Shaping a minibinder against a Limosilactobacillus reuteri amidase family protein

The starting design is a 66-residue minibinder whose two helices lie against strands and the C-terminal stretch of its target, an N-acetylmuramoyl-L-alanine amidase family protein from Limosilactobacillus reuteri (possibly just one domain of it). All structures and binding outcomes here are computed, not measured.

Target sequence: MFGHDGRIVTKVYQWAGTYYYFDPTTYLKVTNKWIDNKYFGPAGQQAISRFERLDNKYYYFDANGAVLNIHDQFKNIDNHTYYFGADGACYTSQFLNKDGKQYYFDNDGIMLTDQEKIIDGKFYHFNVNGEAIQVNDPSEI

Starting design: QQKKKKKKKKKIKALKELLKIYERIFKMLKRRLKKSKGGNKKKIKAMMEKIKENMIKAKKMIKKLQ

The predicted pose of the binder on its target:
Amino acid sequence: MFGHDGRIVTKVYQWAGTYYYFDPTTYLKVTNKWIDNKYFGPAGQQAISRFERLDNKYYYFDANGAVLNIHDQFKNIDNHTYYFGADGACYTSQFLNKDGKQYYFDNDGIMLTDQEKIIDGKFYHFNVNGEAIQVNDPSEI
Amino acid sequence: QQKKKKKKKKKIKALKELLKIYERIFKMLKRRLKKSKGGNKKKIKAMMEKIKENMIKAKKMIKKLQ
Repeated sequence: MFGHDGRIVTKVYQWAGTYYYFDPTTYLKVTNKWIDNKYFGPAGQQAISRFERLDNKYYYFDANGAVLNIHDQFKNIDNHTYYFGADGACYTSQFLNKDGKQYYFDNDGIMLTDQEKIIDGKFYHFNVNGEAIQVNDPSEI
Repeated sequence: QQKKKKKKKKKIKALKELLKIYERIFKMLKRRLKKSKGGNKKKIKAMMEKIKENMIKAKKMIKKLQ
């Protein structure tokens, strides 16, 4: 892969709808590595419009291949609600306590809504907005 | 007297909603019991008994308020 002056192209290269990056020093295809805010997987394919689980953290890469860099906020992606923490990773298999309300995100990062769940031996009801109510003793109502 | 009646009506409504939640949890536990093995059955049965006790308590509270 050479440019007009015979040099190897060392930047993002598109082939068959997949993007690759070649290291400008080694001239090798980058794999399993971050380049700035973009990630290239095991076969060198760029992460685009999808989640990736990297180093025990869960990230979303947008349509431009850039990691979604938002903090401490909810985000709707593909008709599901996710929560991005202080480090920019999604909550998975964990509770969130925010503004006096409680939420839960499953192993895929999806906020639980309109259902009952048993979590850590306790009973929860999640309303349509994802707000959890621990099912209490009736005398507490 | 009007305030007391409204508060009582609101509490009955909340208890009835809680009963619906308990019924759904009980069905969930019943399905898990059928699929469970060994020691997990004992834990599931204990949770089902707790739900039954809470349902009885909620029904008694509704009856007392009516």

Below, residues numbered up to 66 are the binder's and those above 100 are the target's. The first helix runs from target Ile141 past Val135 to the strand residues Glu116, Ile118, Phe123 and His125. The second covers Phe123, Pro138 and Ser139. Salt bridges join Arg24 to Glu116 and Lys57 to Asp137. Each mutant is made from the running best, initially this design, and compared with it.

Problem: How would Arg31→Lys + Arg32→Glu + Glu53→Lys + Lys60→Arg change the interaction? Arg32 grazes target Ile118, and the others have no lasting contact.

Solution: It likely wouldn't change predicted binding, and the starting design stays. None of the new side chains holds onto the target, which suggests these positions contribute little.

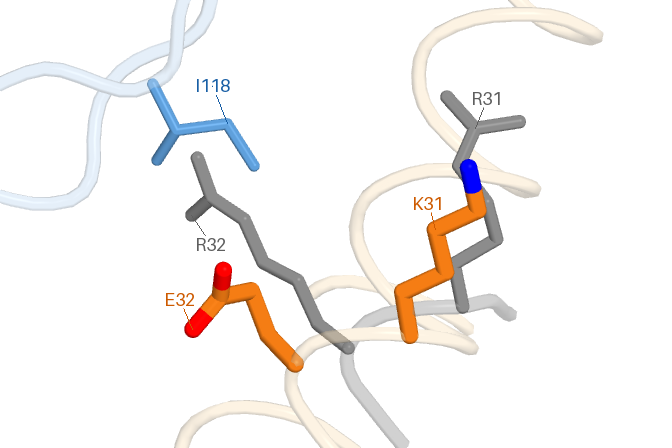
Arg32→Glu and Arg31→Lys with target Ile118, showing old side chains in gray, new ones in orange and target residues in blue. Throughout, dashed lines are the polar contacts of just the one model drawn; the discussion ignores those that don't recur across predictions.

Problem: Asn54, in the second helix, rests on target Pro138. What is the binding consequence of Asn54→Gln?

Solution: Greatly reduced binding is predicted. The mutant cannot be placed reliably on the target, so no contacts explain why lengthening this amide by one carbon costs so much.

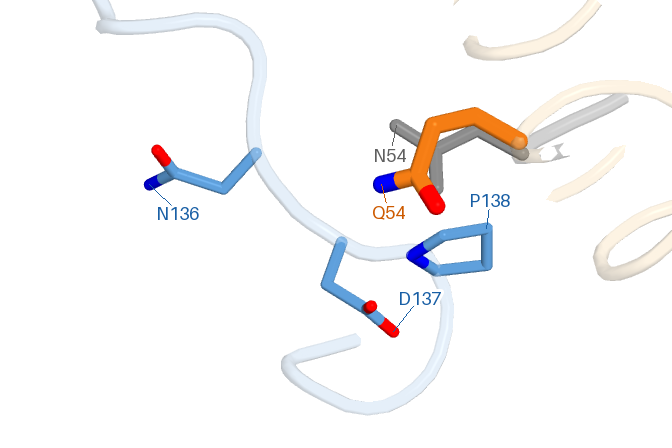
Asn54→Gln with target Asn136, Asp137 and Pro138.

Problem: Tyr22, in the first helix, lies against target Val135 and Pro138. Is Tyr22→Val worth making?

Solution: Probably not; binding is predicted to fall. Val22 only brushes Val135, and Met28 loses contact with Glu116. Valine seems too short to cover the surface the ring reaches.

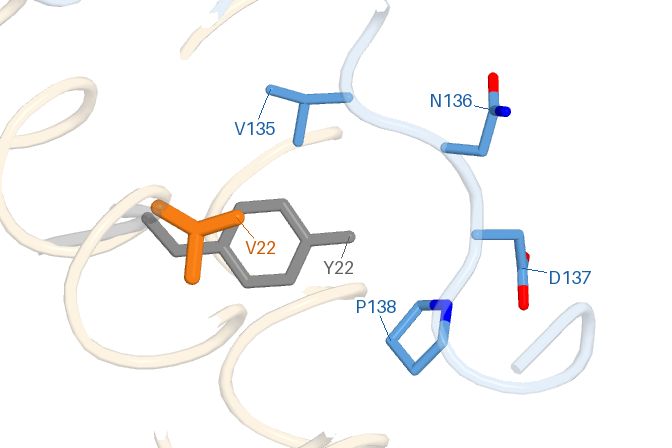
Tyr22→Val with target Val135 through Pro138.

Problem: Ala58, in the second helix, sits against target Pro138. How would Ala58→Leu change the interaction?

Solution: It is predicted to weaken it sharply, and no dependable binding arrangement emerges. Leucine probably crowds a spot where a methyl group lets the helix approach the proline closely.

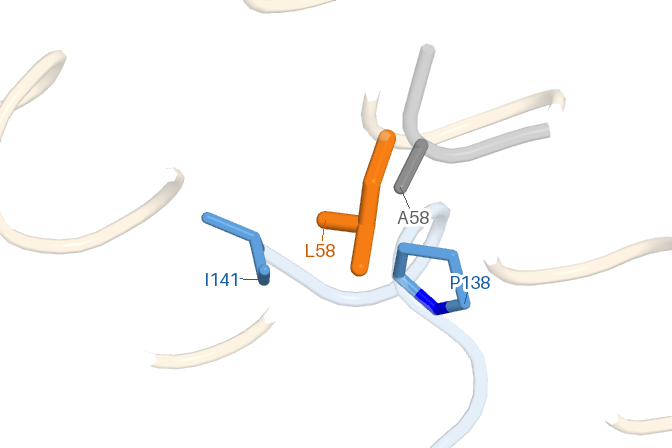
Ala58→Leu with target Pro138 and Ile141.

Problem: Ile25, in the first helix, contacts target Glu116 and Phe123. What does Ile25→Thr mean for binding?

Solution: Much weaker predicted binding, with the binder's placement uncertain. Threonine is smaller and brings a hydroxyl, likely a poor match for the nonpolar ring of Phe123.

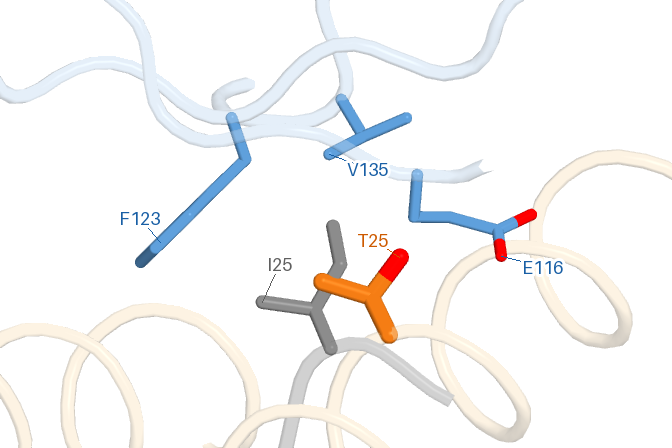
Ile25→Thr with target Glu116, Phe123 and Val135.

Problem: At the same site against target Glu116 and Phe123, is Ile25→Leu worth making?

Solution: Probably, yes. A gain in binding is predicted, and this becomes the running best. Leu25 keeps both contacts and adds Ile118. Elsewhere Met47 reaches Gly121, while Arg24 and Met28 lose packing against Glu116. Moving the branch one carbon outward apparently fits the strand surface better.

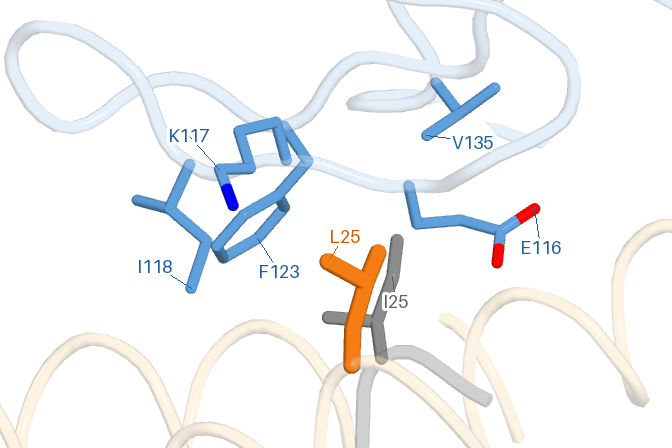
Ile25→Leu with target Glu116, Ile118, Phe123 and Val135.

Problem: Ile51, in the second helix, leans on target Phe123. How would Ile51→Leu change the interaction?

Solution: It is expected to strengthen it, so Leu51 joins Leu25 in the running best. Leu51 still meets Phe123, which Leu29 now touches too. Ile21 replaces Leu18 against Val135, Leu15 eases off Ile141, and the hydrogen bond from Tyr22 moves from the backbone of Val135 to that of Asn136. The gain may come from this wider resettling.

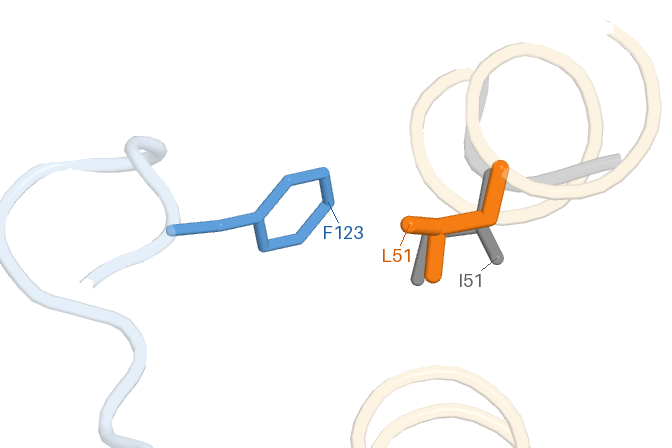
Ile51→Leu with target Phe123.

Problem: What is the binding consequence of Lys11→Arg + Arg24→Phe + Met47→Gly + Asn54→Tyr? Lys11 skims target Ile141, Arg24 pairs with Glu116, Met47 covers Gly121 and Phe123, and Asn54 meets Pro138.

Solution: A large predicted loss, with no trustworthy model of the complex. Removing a salt bridge and putting flexible glycine in a helix could both hurt, but no substitution can be singled out.

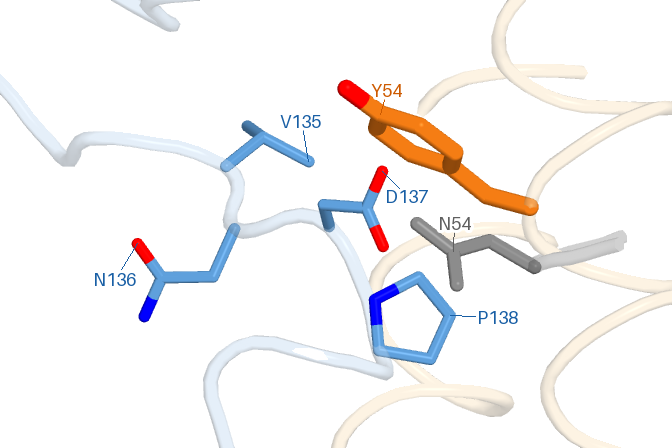
Asn54→Tyr with target Val135 through Pro138.

Problem: Ala14, in the first helix, touches the target's last residue, Ile141. Is Ala14→Asp worthwhile?

Solution: Not for binding; little change is expected, and Ala14 stays. Asp14 only grazes Ile141, and Leu25 loses its Ile118 contact. At this edge of the interface, the charge can probably remain in water.

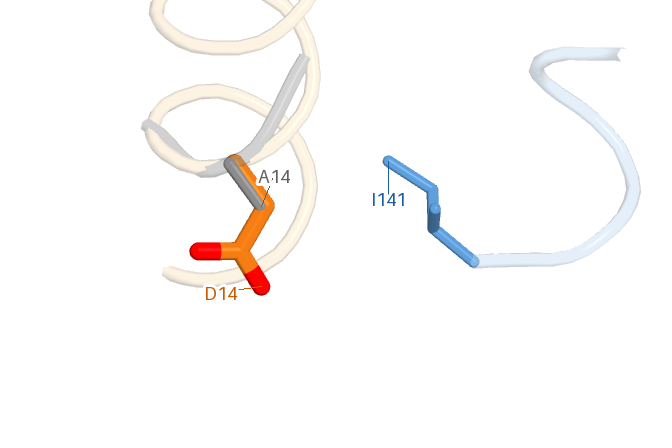
Ala14→Asp with target Ile141.

Problem: Leu25 now nestles among target Glu116, Ile118, Phe123 and Val135. How would Leu25→Met change the interaction?

Solution: It is predicted to weaken it greatly. Met25 keeps only Glu116 and Phe123. Leu29, Arg32 and Met47 each lose a contact, although Tyr22 gains Pro138 and Met47 gains Ile118. Being nonpolar seems insufficient here, as the flexible, unbranched chain likely fills the site less well than leucine.

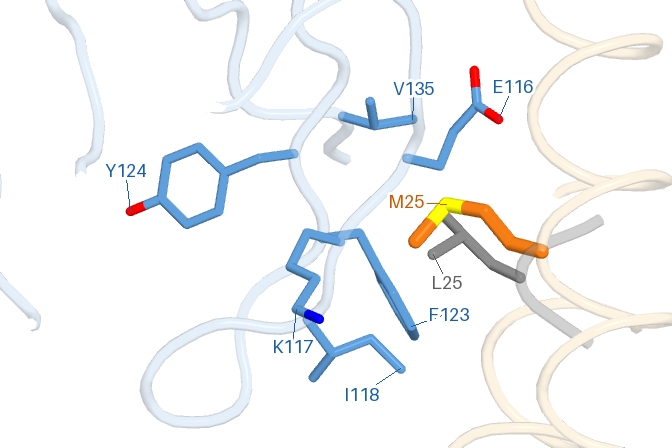
Leu25→Met with target Glu116, Ile118, Phe123 and Val135.

Problem: What does Leu29→Glu + Leu51→Phe + Ala58→Arg + Met61→Glu do to binding? Leu29 touches target Ile118 and Phe123, Leu51 meets Phe123, Ala58 meets Pro138, and Met61 covers Pro138 and Ser139.

Solution: Predicted binding drops steeply, and the binder finds no convincing position. Three new charges facing largely nonpolar surface are a plausible cause, as is added bulk at 51 and 58, but the effects cannot be separated.

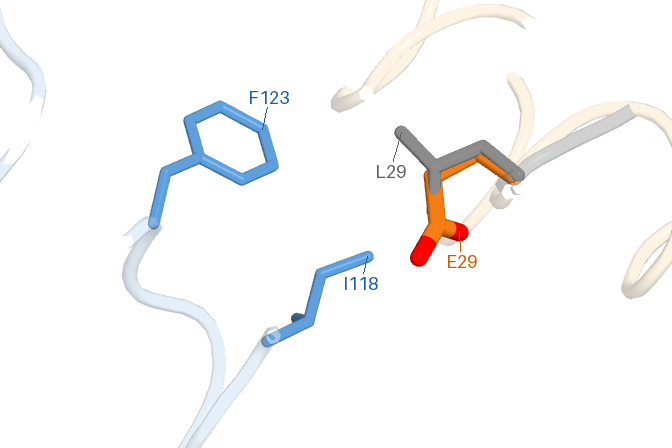
Leu29→Glu, overlaid on the running best's pose, with target Ile118 and Phe123.

Problem: Is Lys11→Arg + Leu18→Glu + Ile21→Val + Leu51→Ser worth making? Lys11 brushes target Ile141, and Leu18 lies on Pro138 and Ile141. Ile21 contacts Glu116, His125 and Val135, while Leu51 meets Phe123.

Solution: Probably not; binding is predicted to fall a long way. How this mutant would dock is unresolved. Together, the substitutions likely strip too much nonpolar surface from both helices.

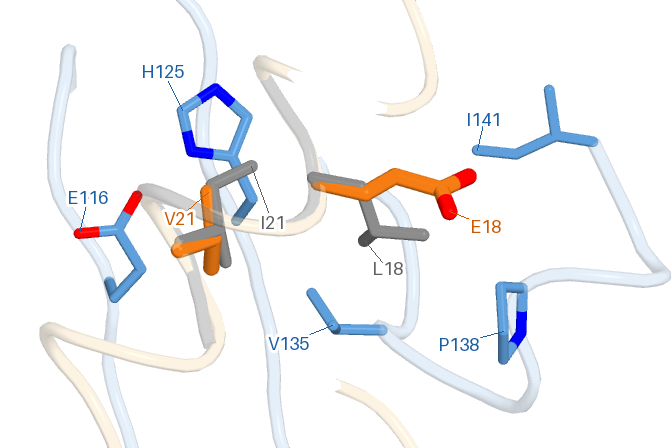
Ile21→Val and Leu18→Glu, overlaid on the running best's pose, with target Glu116, His125, Val135, Pro138 and Ile141.

Problem: Leu15, in the first helix, lightly contacts target Pro138 and Ile141. How would Leu15→Trp change the interaction?

Solution: It is expected to weaken it. Trp15 presses on both residues and the first helix gains other contacts, but Tyr22's hydrogen bond returns to Val135, and packing is lost between Lys57 and Asp137 and between Ala58 and Pro138. The large ring may nudge the target's tail away from the second helix.

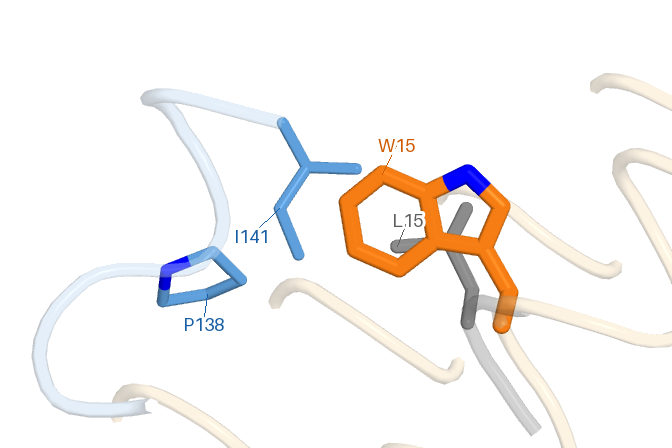
Leu15→Trp with target Pro138 and Ile141.

Problem: Phe26, in the first helix, has no persistent target contact. What is the binding consequence of Phe26→Tyr?

Solution: Essentially unaltered binding is predicted, and Phe26 stays. Tyr26 also remains clear of the target, so its hydroxyl presumably adds nothing. Leu25 loses its Ile118 contact at no evident cost.

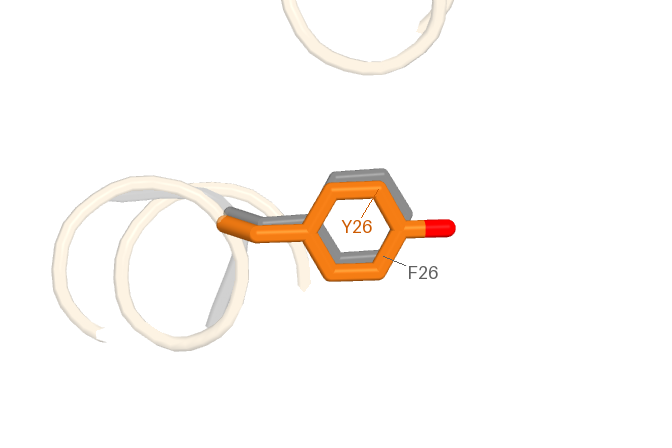
Phe26→Tyr, with no target residue near enough to draw.

Problem: With Asn54 still resting on target Pro138, is Asn54→Asp worthwhile?

Solution: Probably not; weaker binding is predicted. Asp54 keeps the proline contact but sits near Asp137, which loses its packing with Lys57. Repulsion between the two carboxylates likely outweighs the contacts gained along the first helix.

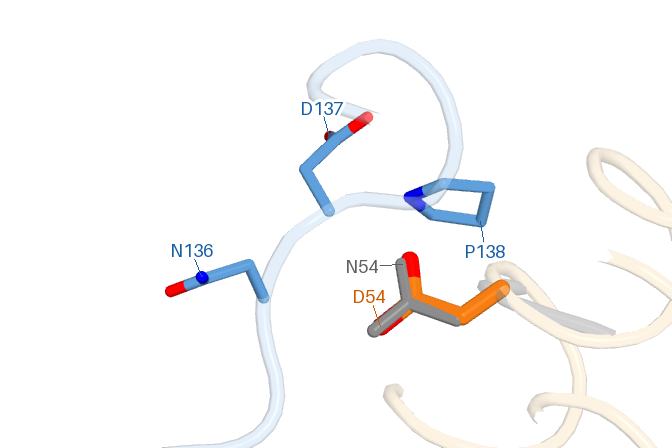
Asn54→Asp with target Asn136, Asp137 and Pro138.

Problem: How would Met28→Ile + Ser36→Ala + Met47→Gln + Asn54→Trp change the interaction? Met28 touches target Glu116 and Ile118, Met47 covers Gly121 and Phe123, and Asn54 meets Pro138. Ser36, in the binder's loop, has no stable contact.

Solution: It is predicted to strengthen it, and all four substitutions enter the running best. Trp54 spans Phe123, Asn136, Asp137 and Pro138. Ile28 keeps only Glu116, Gln47 keeps only Phe123, Ala36 stays clear, and Arg24 regains packing against Glu116. The broad indole ring may help by bridging strand and tail, though no mutant tests it alone.

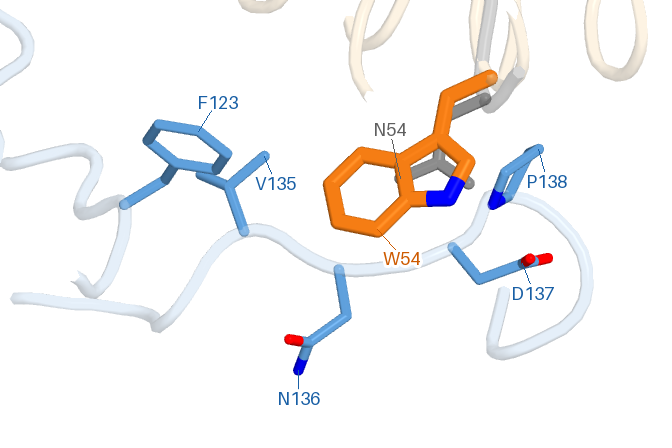
Asn54→Trp with target Phe123 and Val135 through Pro138.

The best design overall carries Ile25→Leu + Met28→Ile + Ser36→Ala + Met47→Gln + Ile51→Leu + Asn54→Trp. It is predicted to bind far better than the start, with a confidently modelled interface.

Final design: QQKKKKKKKKKIKALKELLKIYERLFKILKRRLKKAKGGNKKKIKAQMEKLKEWMIKAKKMIKKLQ

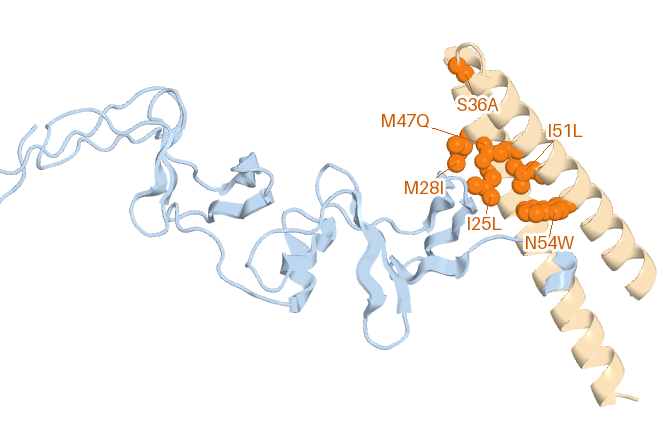
The final complex, with the target pale blue, the binder pale orange and side chains that differ from the start as orange spheres.

Against this target, the predictions favor a closely fitted nonpolar face over Ile118, Phe123, Val135 and Pro138. Leucine at binder positions 25 and 51 has the clearest support, since each helps as a single substitution. Position 22 prefers tyrosine, which can hydrogen bond to the target backbone, over valine, and position 58 prefers small alanine over leucine. Tryptophan at 54 is favored in combination with its three companion substitutions. Leu18, Ile21, Leu29 and Met61 complete the nonpolar face, and Arg24 and Lys57 pair with target Glu116 and Asp137, though none of these is tested alone.

The predictions argue against threonine or methionine at 25, glutamine or aspartate at 54, added bulk at 15 or 58, and combinations that put charges into the nonpolar face. The substitutions tried at peripheral positions 14, 26, 31, 32, 53 and 60 leave expected binding about the same.